# Editing a minibinder against a Sphingomonas DUF3887 protein

The target was a DUF3887 domain-containing protein from Sphingomonas.

Target sequence: MRLGLIAVAALTMTTAATGQTAEQGQYASQLRTMLTAVAGGTCPEALMGEGLLKACREQLPQMAPAIKAAGAIQSVKLDKAQDANGQRYEKYTVSFASGKPSTWVIGGLKDGRFEAVYSLGD

Starting minibinder: DDPLPYALVSANPEIRAEAYLKFVPREEAIKRVKSMIKSIEEKGLKKKYSFLYKNLKELLKELE

This is the structural model for those sequences.
Amino acid sequence: MRLGLIAVAALTMTTAATGQTAEQGQYASQLRTMLTAVAGGTCPEALMGEGLLKACREQLPQMAPAIKAAGAIQSVKLDKAQDANGQRYEKYTVSFASGKPSTWVIGGLKDGRFEAVYSLGD
Amino acid sequence: DDPLPYALVSANPEIRAEAYLKFVPREEAIKRVKSMIKSIEEKGLKKKYSFLYKNLKELLKELE
Repeated sequence: MRLGLIAVAALTMTTAATGQTAEQGQYASQLRTMLTAVAGGTCPEALMGEGLLKACREQLPQMAPAIKAAGAIQSVKLDKAQDANGQRYEKYTVSFASGKPSTWVIGGLKDGRFEAVYSLGD
Repeated sequence: DDPLPYALVSANPEIRAEAYLKFVPREEAIKRVKSMIKSIEEKGLKKKYSFLYKNLKELLKELE
């Protein structure tokens, strides 16, 4: 007589993303590595094409103290990815321990090295 | 504080402009770049930031 309802509790855990990125794009770790190295006063040759490396070295005296003052990188979050003339560019919001965010574009990957990394000035 | 922006660029000016425009509307991009150039000029920083200044001038030419 009377049908009992059997509720099967499917435990779906919506975990807050812990330590890992949900959608990082392709260049998040390399961008973090570059910014960390520049804050420490070096331009990482393994990640930078010759033109980018020259640009990094010429700007290093001004860039290194500025990025170091922002503090440790807390997150590198992909905003958008775009292609331009057959080259992939990715835009990230980088959050620093100081609470100051900044927006960076990284792209032009060739043979493991990037041709362009720049801040959008925000 | 109003720190100057930083740019590390090796791509030619056409590629830089196209990449910028994927993320910023053309009219706003022109406005931002002109403002940065003007700030460098008004503060007498062209020599200190000569690489950045040159890159911004090239980018503006491609955007206009």

All structures and binding outcomes described here were computed predictions, not measurements.

## Proline in place of Val9, glycine in place of Ser10

Proline in place of Val9 and glycine in place of Ser10 made predicted binding little different. Both sat in the binder's N-terminal loop, where proline would restrict the backbone and glycine loosen it. Neither design could be placed reliably on the target, and the start remained the incumbent.

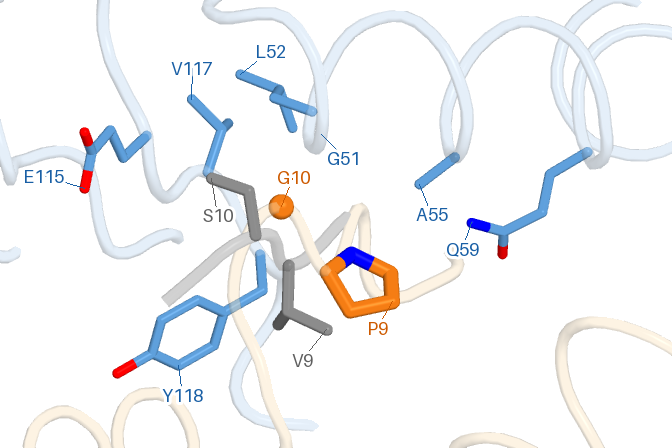
Pro9 and Gly10 (orange) replacing Val9 and Ser10 (gray), with target residues including Leu52, Val117 and Tyr118 (blue). The close-ups each come from a single predicted structure, whose polar contacts are dashed; the description keeps to bonds found in a majority of the models.

## Alanine in place of Phe23

With alanine in place of Phe23, predicted affinity came out behind the incumbent's. The edit cut an aromatic side chain on the binder's first helix down to a methyl group. Lost hydrophobic surface was a plausible cause, but both poses were too uncertain to show it.

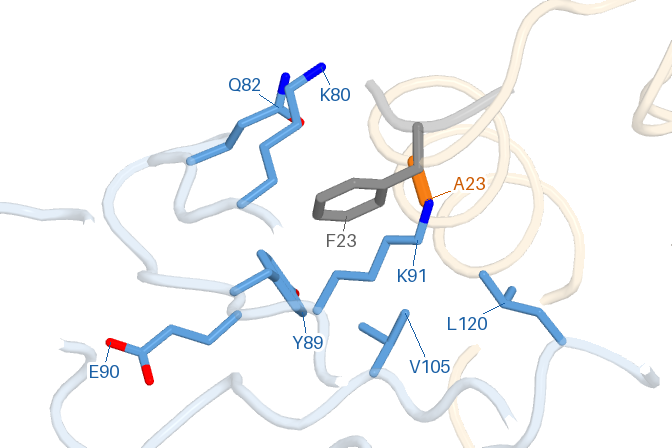
Alanine in place of Phe23, with target residues including Lys80, Tyr89, Lys91 and Val105.

## Histidine in place of Lys22, glutamine in place of Phe23

The mutant with histidine in place of Lys22 and glutamine in place of Phe23 honestly looked like a step backward in the prediction. The first helix gave up a positive charge and a phenyl ring for two polar groups. Docking stayed uncertain, and neither edit could be blamed separately.

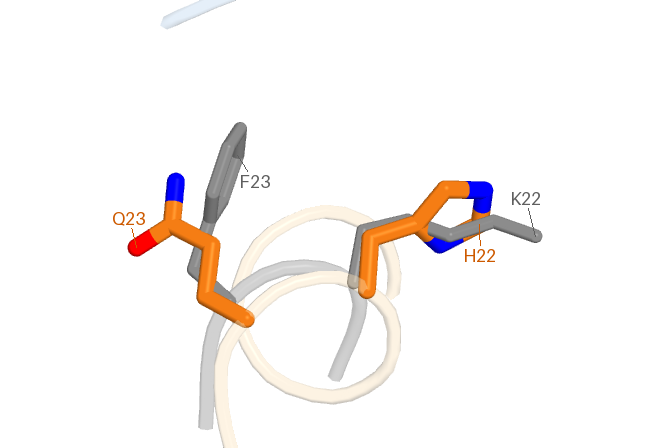
His22 and Gln23 replacing Lys22 and Phe23, with the old binder laid onto the new pose.

## Arginine in place of Lys48

What arginine in place of Lys48 did, basically, was leave predicted binding as it was. This conservative swap kept the positive charge in a binder loop. The binder still had no dependable position on the target, and the edit was dropped.

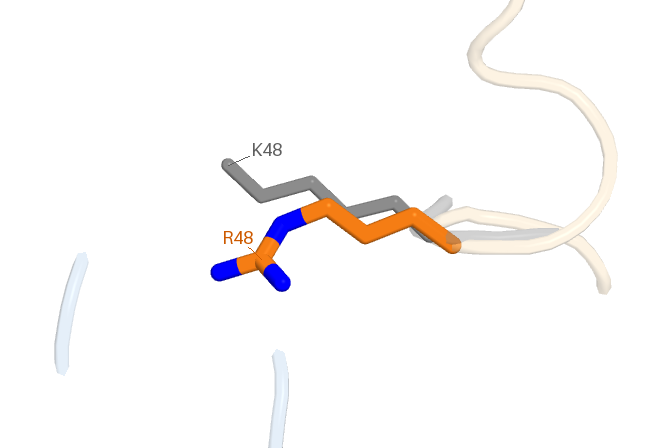
Arginine in place of Lys48, with the old binder superimposed on the new pose.

## Isoleucine in place of Leu8, histidine in place of Phe23

Here is what isoleucine in place of Leu8 and histidine in place of Phe23 did: they lowered predicted affinity. The first moved a side-chain branch nearer the loop's backbone, and the second put a smaller, more polar ring on the helix. There were no trustworthy contacts to explain the loss, though it resembled the earlier results of replacing Phe23.

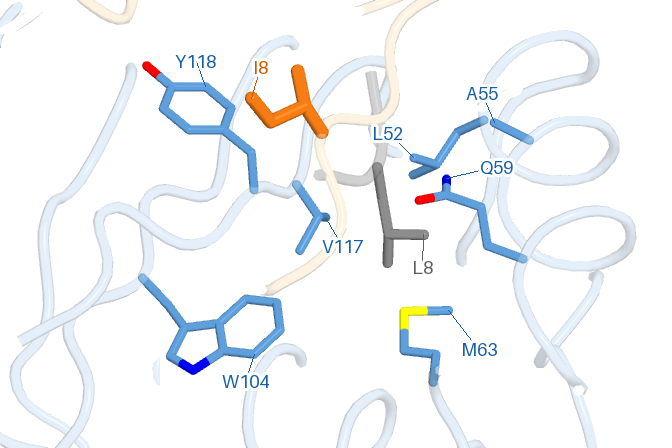
Isoleucine in place of Leu8, with target residues including Leu52, Met63 and Trp104.

## Aspartate in place of Pro5

Carrying aspartate in place of Pro5, the binder was predicted to bind better than the incumbent, and it now took up a credible pose. Asp5, in the N-terminal loop, only grazed the target's helical residues Met63 and Ala66, hardly enough to explain the gain. Proline's ring restricts backbone rotation, so removing it may have let the loop settle against the target, though the new charge could also have helped. This mutant became the incumbent.

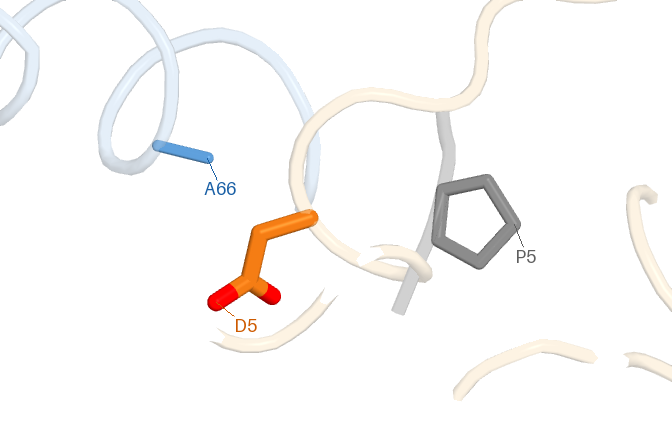
Aspartate in place of Pro5 near target Ala66, with the old binder laid onto the new pose.

## Glutamate in place of Asp1

Glutamate in place of Asp1 made no real difference to computed binding. The binder's Asp1 had formed a salt bridge with target Lys100, whereas the longer glutamate found no lasting partner. Elsewhere, binder Ala19 came against target Tyr118. Either that compensated, or a salt bridge at the end of the chain was worth little. Asp1 stayed.

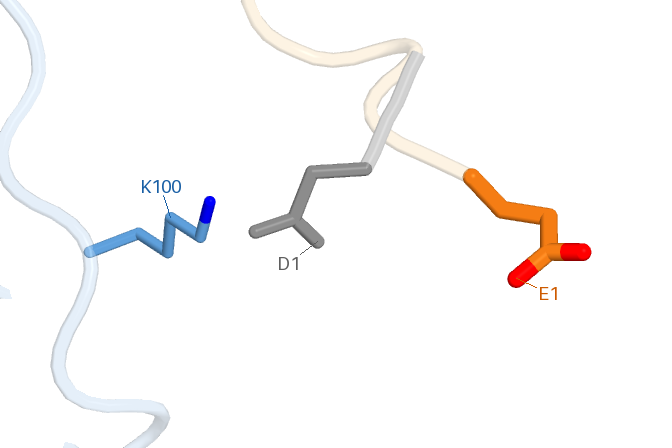
Glutamate in place of Asp1, with target Lys100.

## Tyrosine in place of Val9

With tyrosine in place of Val9, modelled affinity came out about even with the incumbent's. The loop valine had brushed target Leu52, Ala55, Gln59, Val117 and Tyr118. Tyrosine leaned more firmly on Tyr118, but the salt bridge from binder Asp1 to target Lys100 disappeared. The larger ring brought no net benefit and was not kept.

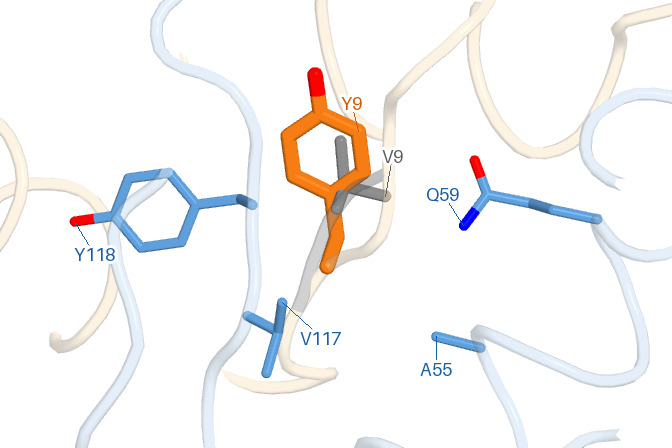
Tyrosine in place of Val9, with target Ala55, Gln59, Val117 and Tyr118.

## Valine in place of Arg16

The mutant with valine in place of Arg16 looked like a large improvement in predicted binding. Either side chain, on the first helix, only skimmed target Tyr118, so the effect seemed indirect. Binder Tyr6 gained contact with target Ala66, binder Leu8 with target Ala55, and binder Lys22 with target Tyr89. Hydrogen bonds were lost from binder Glu18 to target Asn85 and from binder Tyr20 to the backbone of target Leu120.

Removing a long, charged side chain that made no salt bridge to the target may have let its neighbours seat more closely. Val16 joined Asp5 in the incumbent.

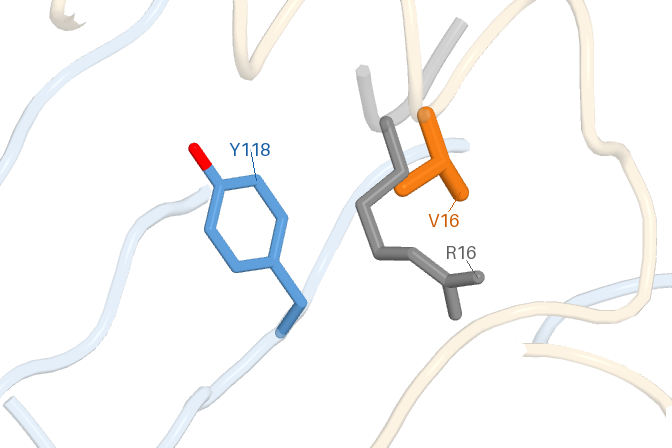
Valine in place of Arg16, with target Tyr118.

## Aspartate in place of Tyr20, tyrosine in place of Phe23

What aspartate in place of Tyr20 and tyrosine in place of Phe23 did was sharply reduce predicted binding. On the binder's first helix, Tyr20 had covered target Tyr118 and Leu120. Binder Phe23 had rested on the target's strands, among Lys80, Gln82, Tyr89, Glu90, Lys91 and Val105. The mutant no longer docked convincingly. A carboxylate facing nonpolar side chains could have been responsible, as could a hydroxyl crowded against the strands.

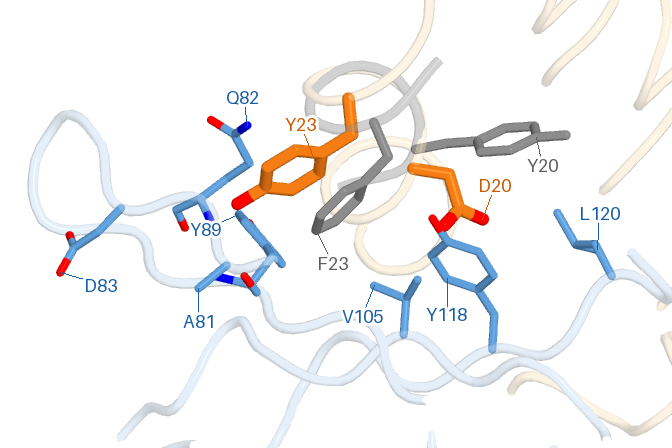
Asp20 and Tyr23 replacing Tyr20 and Phe23, laid onto the earlier pose, with target residues including Tyr89, Tyr118 and Leu120.

## Leucine in place of Phe23

Leucine in place of Phe23 had this effect: it lowered computed affinity. Leucine still reached target Lys80, Gln82, Lys91 and Val105, but not Tyr89 or Glu90. Farther off, binder Tyr6 left target Ala66 and Lys100, and binder Leu8 lost its main-chain hydrogen bond with target Ser119. A hydrophobic side chain apparently sufficed to keep the binder docked, while a broad, flat ring covered the site better.

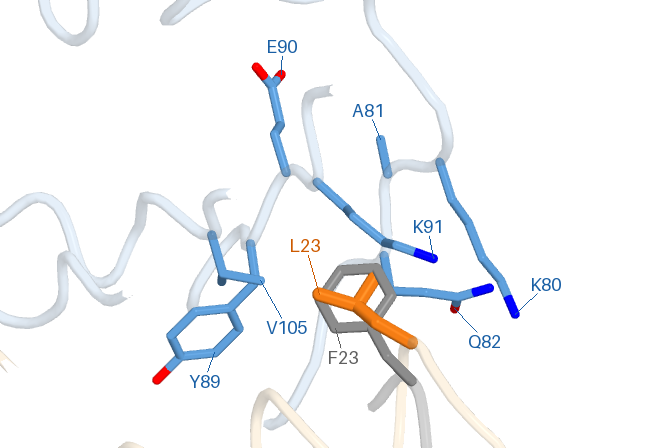
Leucine in place of Phe23, with target residues including Gln82, Tyr89, Glu90 and Val105.

## Tyrosine in place of Phe23, serine in place of Met36

Carrying tyrosine in place of Phe23 and serine in place of Met36, the binder was expected to bind far worse than the incumbent. Met36, on the binder's second helix, had lain against target Leu120, a nonpolar contact that a short, polar serine would struggle to replace. Tyrosine again added a hydroxyl to the ring facing the target's strands. The pose became unreliable, and either edit might have caused that.

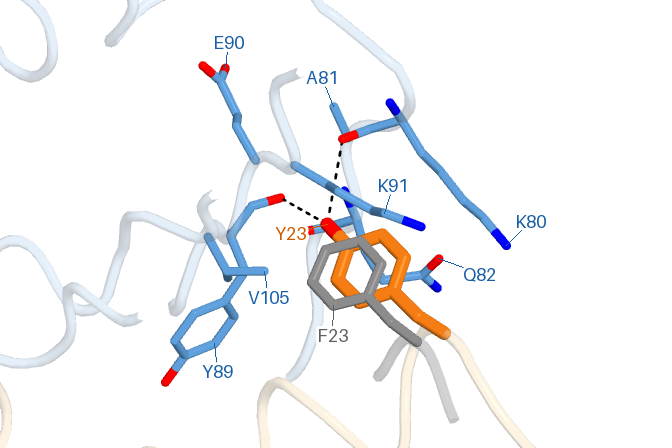
Tyrosine in place of Phe23, with target residues including Lys80, Tyr89 and Val105.

## Tryptophan in place of both Phe23 and Met36

Tryptophan in place of both Phe23 and Met36 made predicted binding much weaker. The incumbent's contacts with the target's strands and Leu120 gave way to an ill-defined complex. Both positions stayed largely hydrophobic, so excess bulk at one or both was a reasonable suspicion.

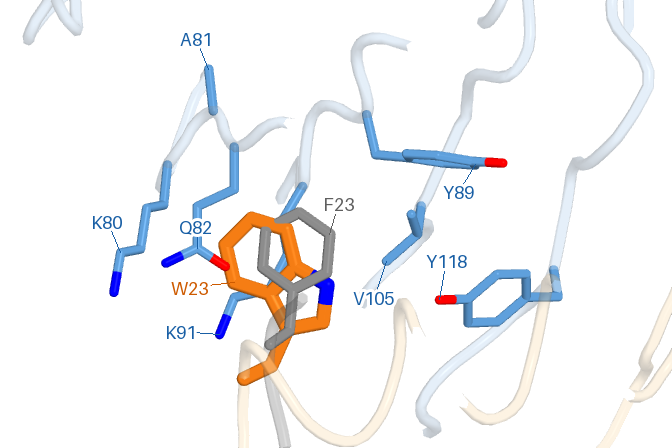
Tryptophan in place of Phe23, with target residues including Tyr89, Val105 and Tyr118.

## Asparagine in place of Phe23

With asparagine in place of Phe23, modelled affinity came out far behind the incumbent's. This edit alone cost the binder its well-defined pose. A small amide was presumably a poor match for the target's Tyr89 ring, Val105 and the hydrocarbon stems of Lys80 and Lys91. The milder loss with leucine supported reading this patch as hydrophobic, despite its charged residues.

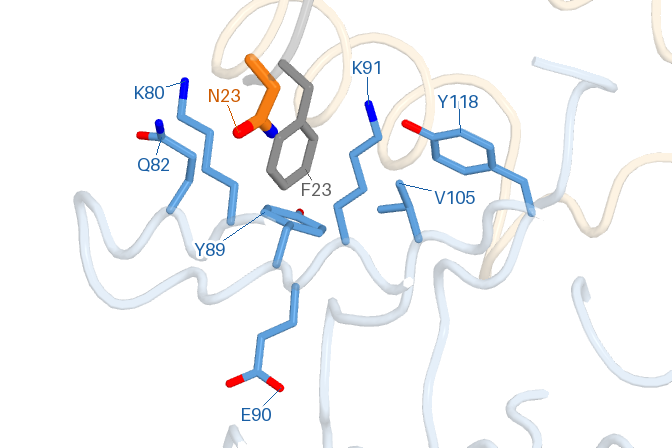
Asparagine in place of Phe23, laid onto the earlier pose, with target residues including Lys80, Tyr89, Lys91 and Val105.

## Phenylalanine in place of Leu8, serine in place of Ala19

The mutant with phenylalanine in place of Leu8 and serine in place of Ala19 frankly looked like a major improvement in the prediction. Binder Leu8 had contacted target Leu52, Ala55, Met63 and Trp104, with a main-chain hydrogen bond to target Ser119. Phe8 lay instead against target Gln59 and Leu120. On the first helix, Ala19 had touched target Tyr89 and Tyr118; serine kept the Tyr89 contact and made a hydrogen bond to Tyr118.

The pose shifted too. Binder Asp2, Pro3 and Leu4 gained contact with target Lys100, Ala66 and Ile67, respectively, while binder Asp5 and Tyr6 left target Ala66, and Tyr6 also left target Ile67. The larger ring may have reseated the loop while the small hydroxyl secured the helix, but neither edit was tested alone. Both passed into the new incumbent.

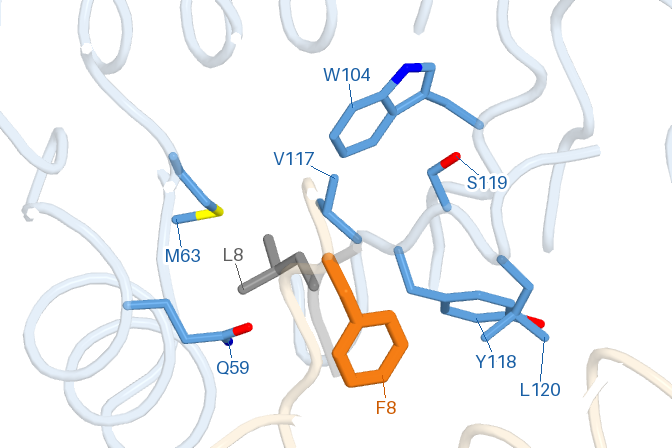
Phenylalanine in place of Leu8, with target residues including Gln59, Met63, Trp104 and Leu120.

## Tryptophan in place of Phe23, aspartate in place of Met36

What tryptophan in place of Phe23 and aspartate in place of Met36 did, basically, was cut predicted binding severely. Trp23 kept all of phenylalanine's partners, reached target Leu120 and hydrogen-bonded to target Tyr118. Asp36, however, lost methionine's hold on Leu120. Binder Ala11 met target Gly51, but binder Leu4 left target Ala70, and binder Ile15 left target Tyr89 and Glu115.

The charge at position 36 may have done the damage, or the bulky indole may have displaced other parts of the interface. Extra contacts at one residue did not make a better design.

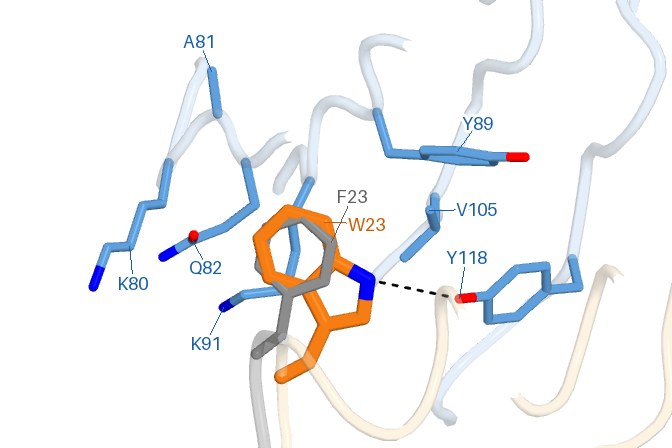
Tryptophan in place of Phe23, with target residues including Lys80, Gln82, Tyr89 and Tyr118.

## Leucine in place of Asp2

Here is what leucine in place of Asp2 did to this binder: it lowered expected affinity. The loop aspartate had rested against target Lys100, whereas leucine made no consistent contact, perhaps because the charge attraction was gone. Binder Glu18 traded its hydrogen bond to target Asn85 for simple contact, binder Tyr20 lost its hydrogen bond to target Asp122, and binder Ile15 left target Tyr89. New contacts from binder Ala11 and Val24 to target Gly51 and Leu120, respectively, did not make up the difference.

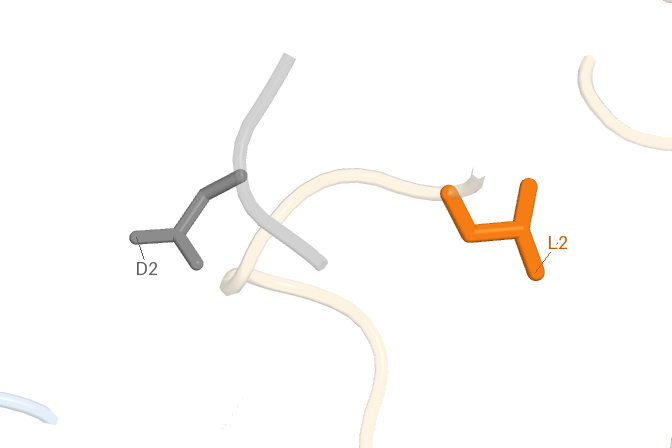
Leucine in place of Asp2, with the old binder laid onto the new pose.

## Glutamine in place of Phe51

Carrying glutamine in place of Phe51, the binder was predicted to bind far worse than the incumbent. Phe51, on the binder's third helix, had lain across a target helix at Ala55, Glu58 and Gln59. Glutamine offered only a backbone hydrogen bond to Glu58.

The pose moved, and binder Asp2, Pro3 and Leu4 lost their respective contacts with target Lys100, Ala66 and Ile67. Instead, binder Asp1 formed a salt bridge with target Lys100, and binder Tyr6 met target Ile67 and Trp104. The ring had probably helped orient the whole binder, and it was retained.

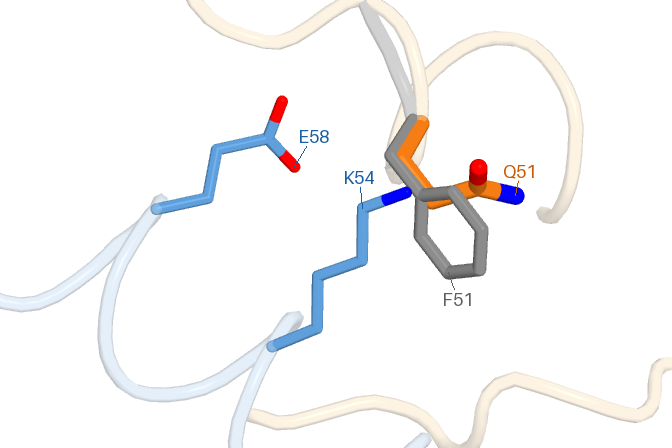
Glutamine in place of Phe51 near target Lys54 and Glu58, with the old binder laid onto the new pose.

## The resulting design and what the target wanted

The best design carried aspartate in place of Pro5, phenylalanine in place of Leu8, valine in place of Arg16 and serine in place of Ala19. It was predicted to bind far better than the start, with a confidently modelled interface.

Final sequence: DDPLDYAFVSANPEIVAESYLKFVPREEAIKRVKSMIKSIEEKGLKKKYSFLYKNLKELLKELE

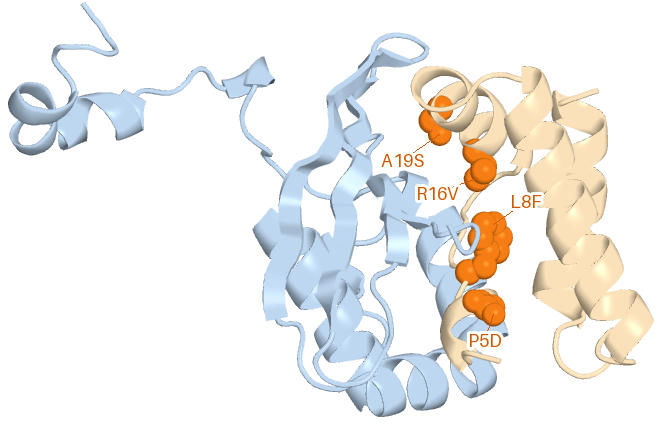
The whole final complex, with the target pale blue, the binder pale orange and the side chains that differ from the start as orange spheres.

The predictions favored two phenylalanine anchors on the binder: Phe23 on the target's strands around Tyr89 and Val105, and Phe51 on the target's helix around Ala55. Every mutant that replaced either fell behind. They also favored nonpolar cover for target Leu120, supplied by binder Phe8, Tyr20, Met36 and Leu59, although the first three were edited only in pairs and Leu59 never was.

Beside target Tyr118, the preferred binder residues were compact and uncharged: valine at 16 and, in company with Phe8, a hydrogen-bonding serine at 19. In the N-terminal loop, the predictions favored aspartates at 2 and 5 near target Lys100, with Asp5 forming the salt bridge in the final pose. Binder positions 1, 9, 10 and 48 tolerated the edits tried, but only in earlier designs.

The things to avoid, by these predictions, were proline at 5, arginine at 16, smaller or polar side chains at either anchor, and paired edits that disturbed both Phe23 and the cover over target Leu120.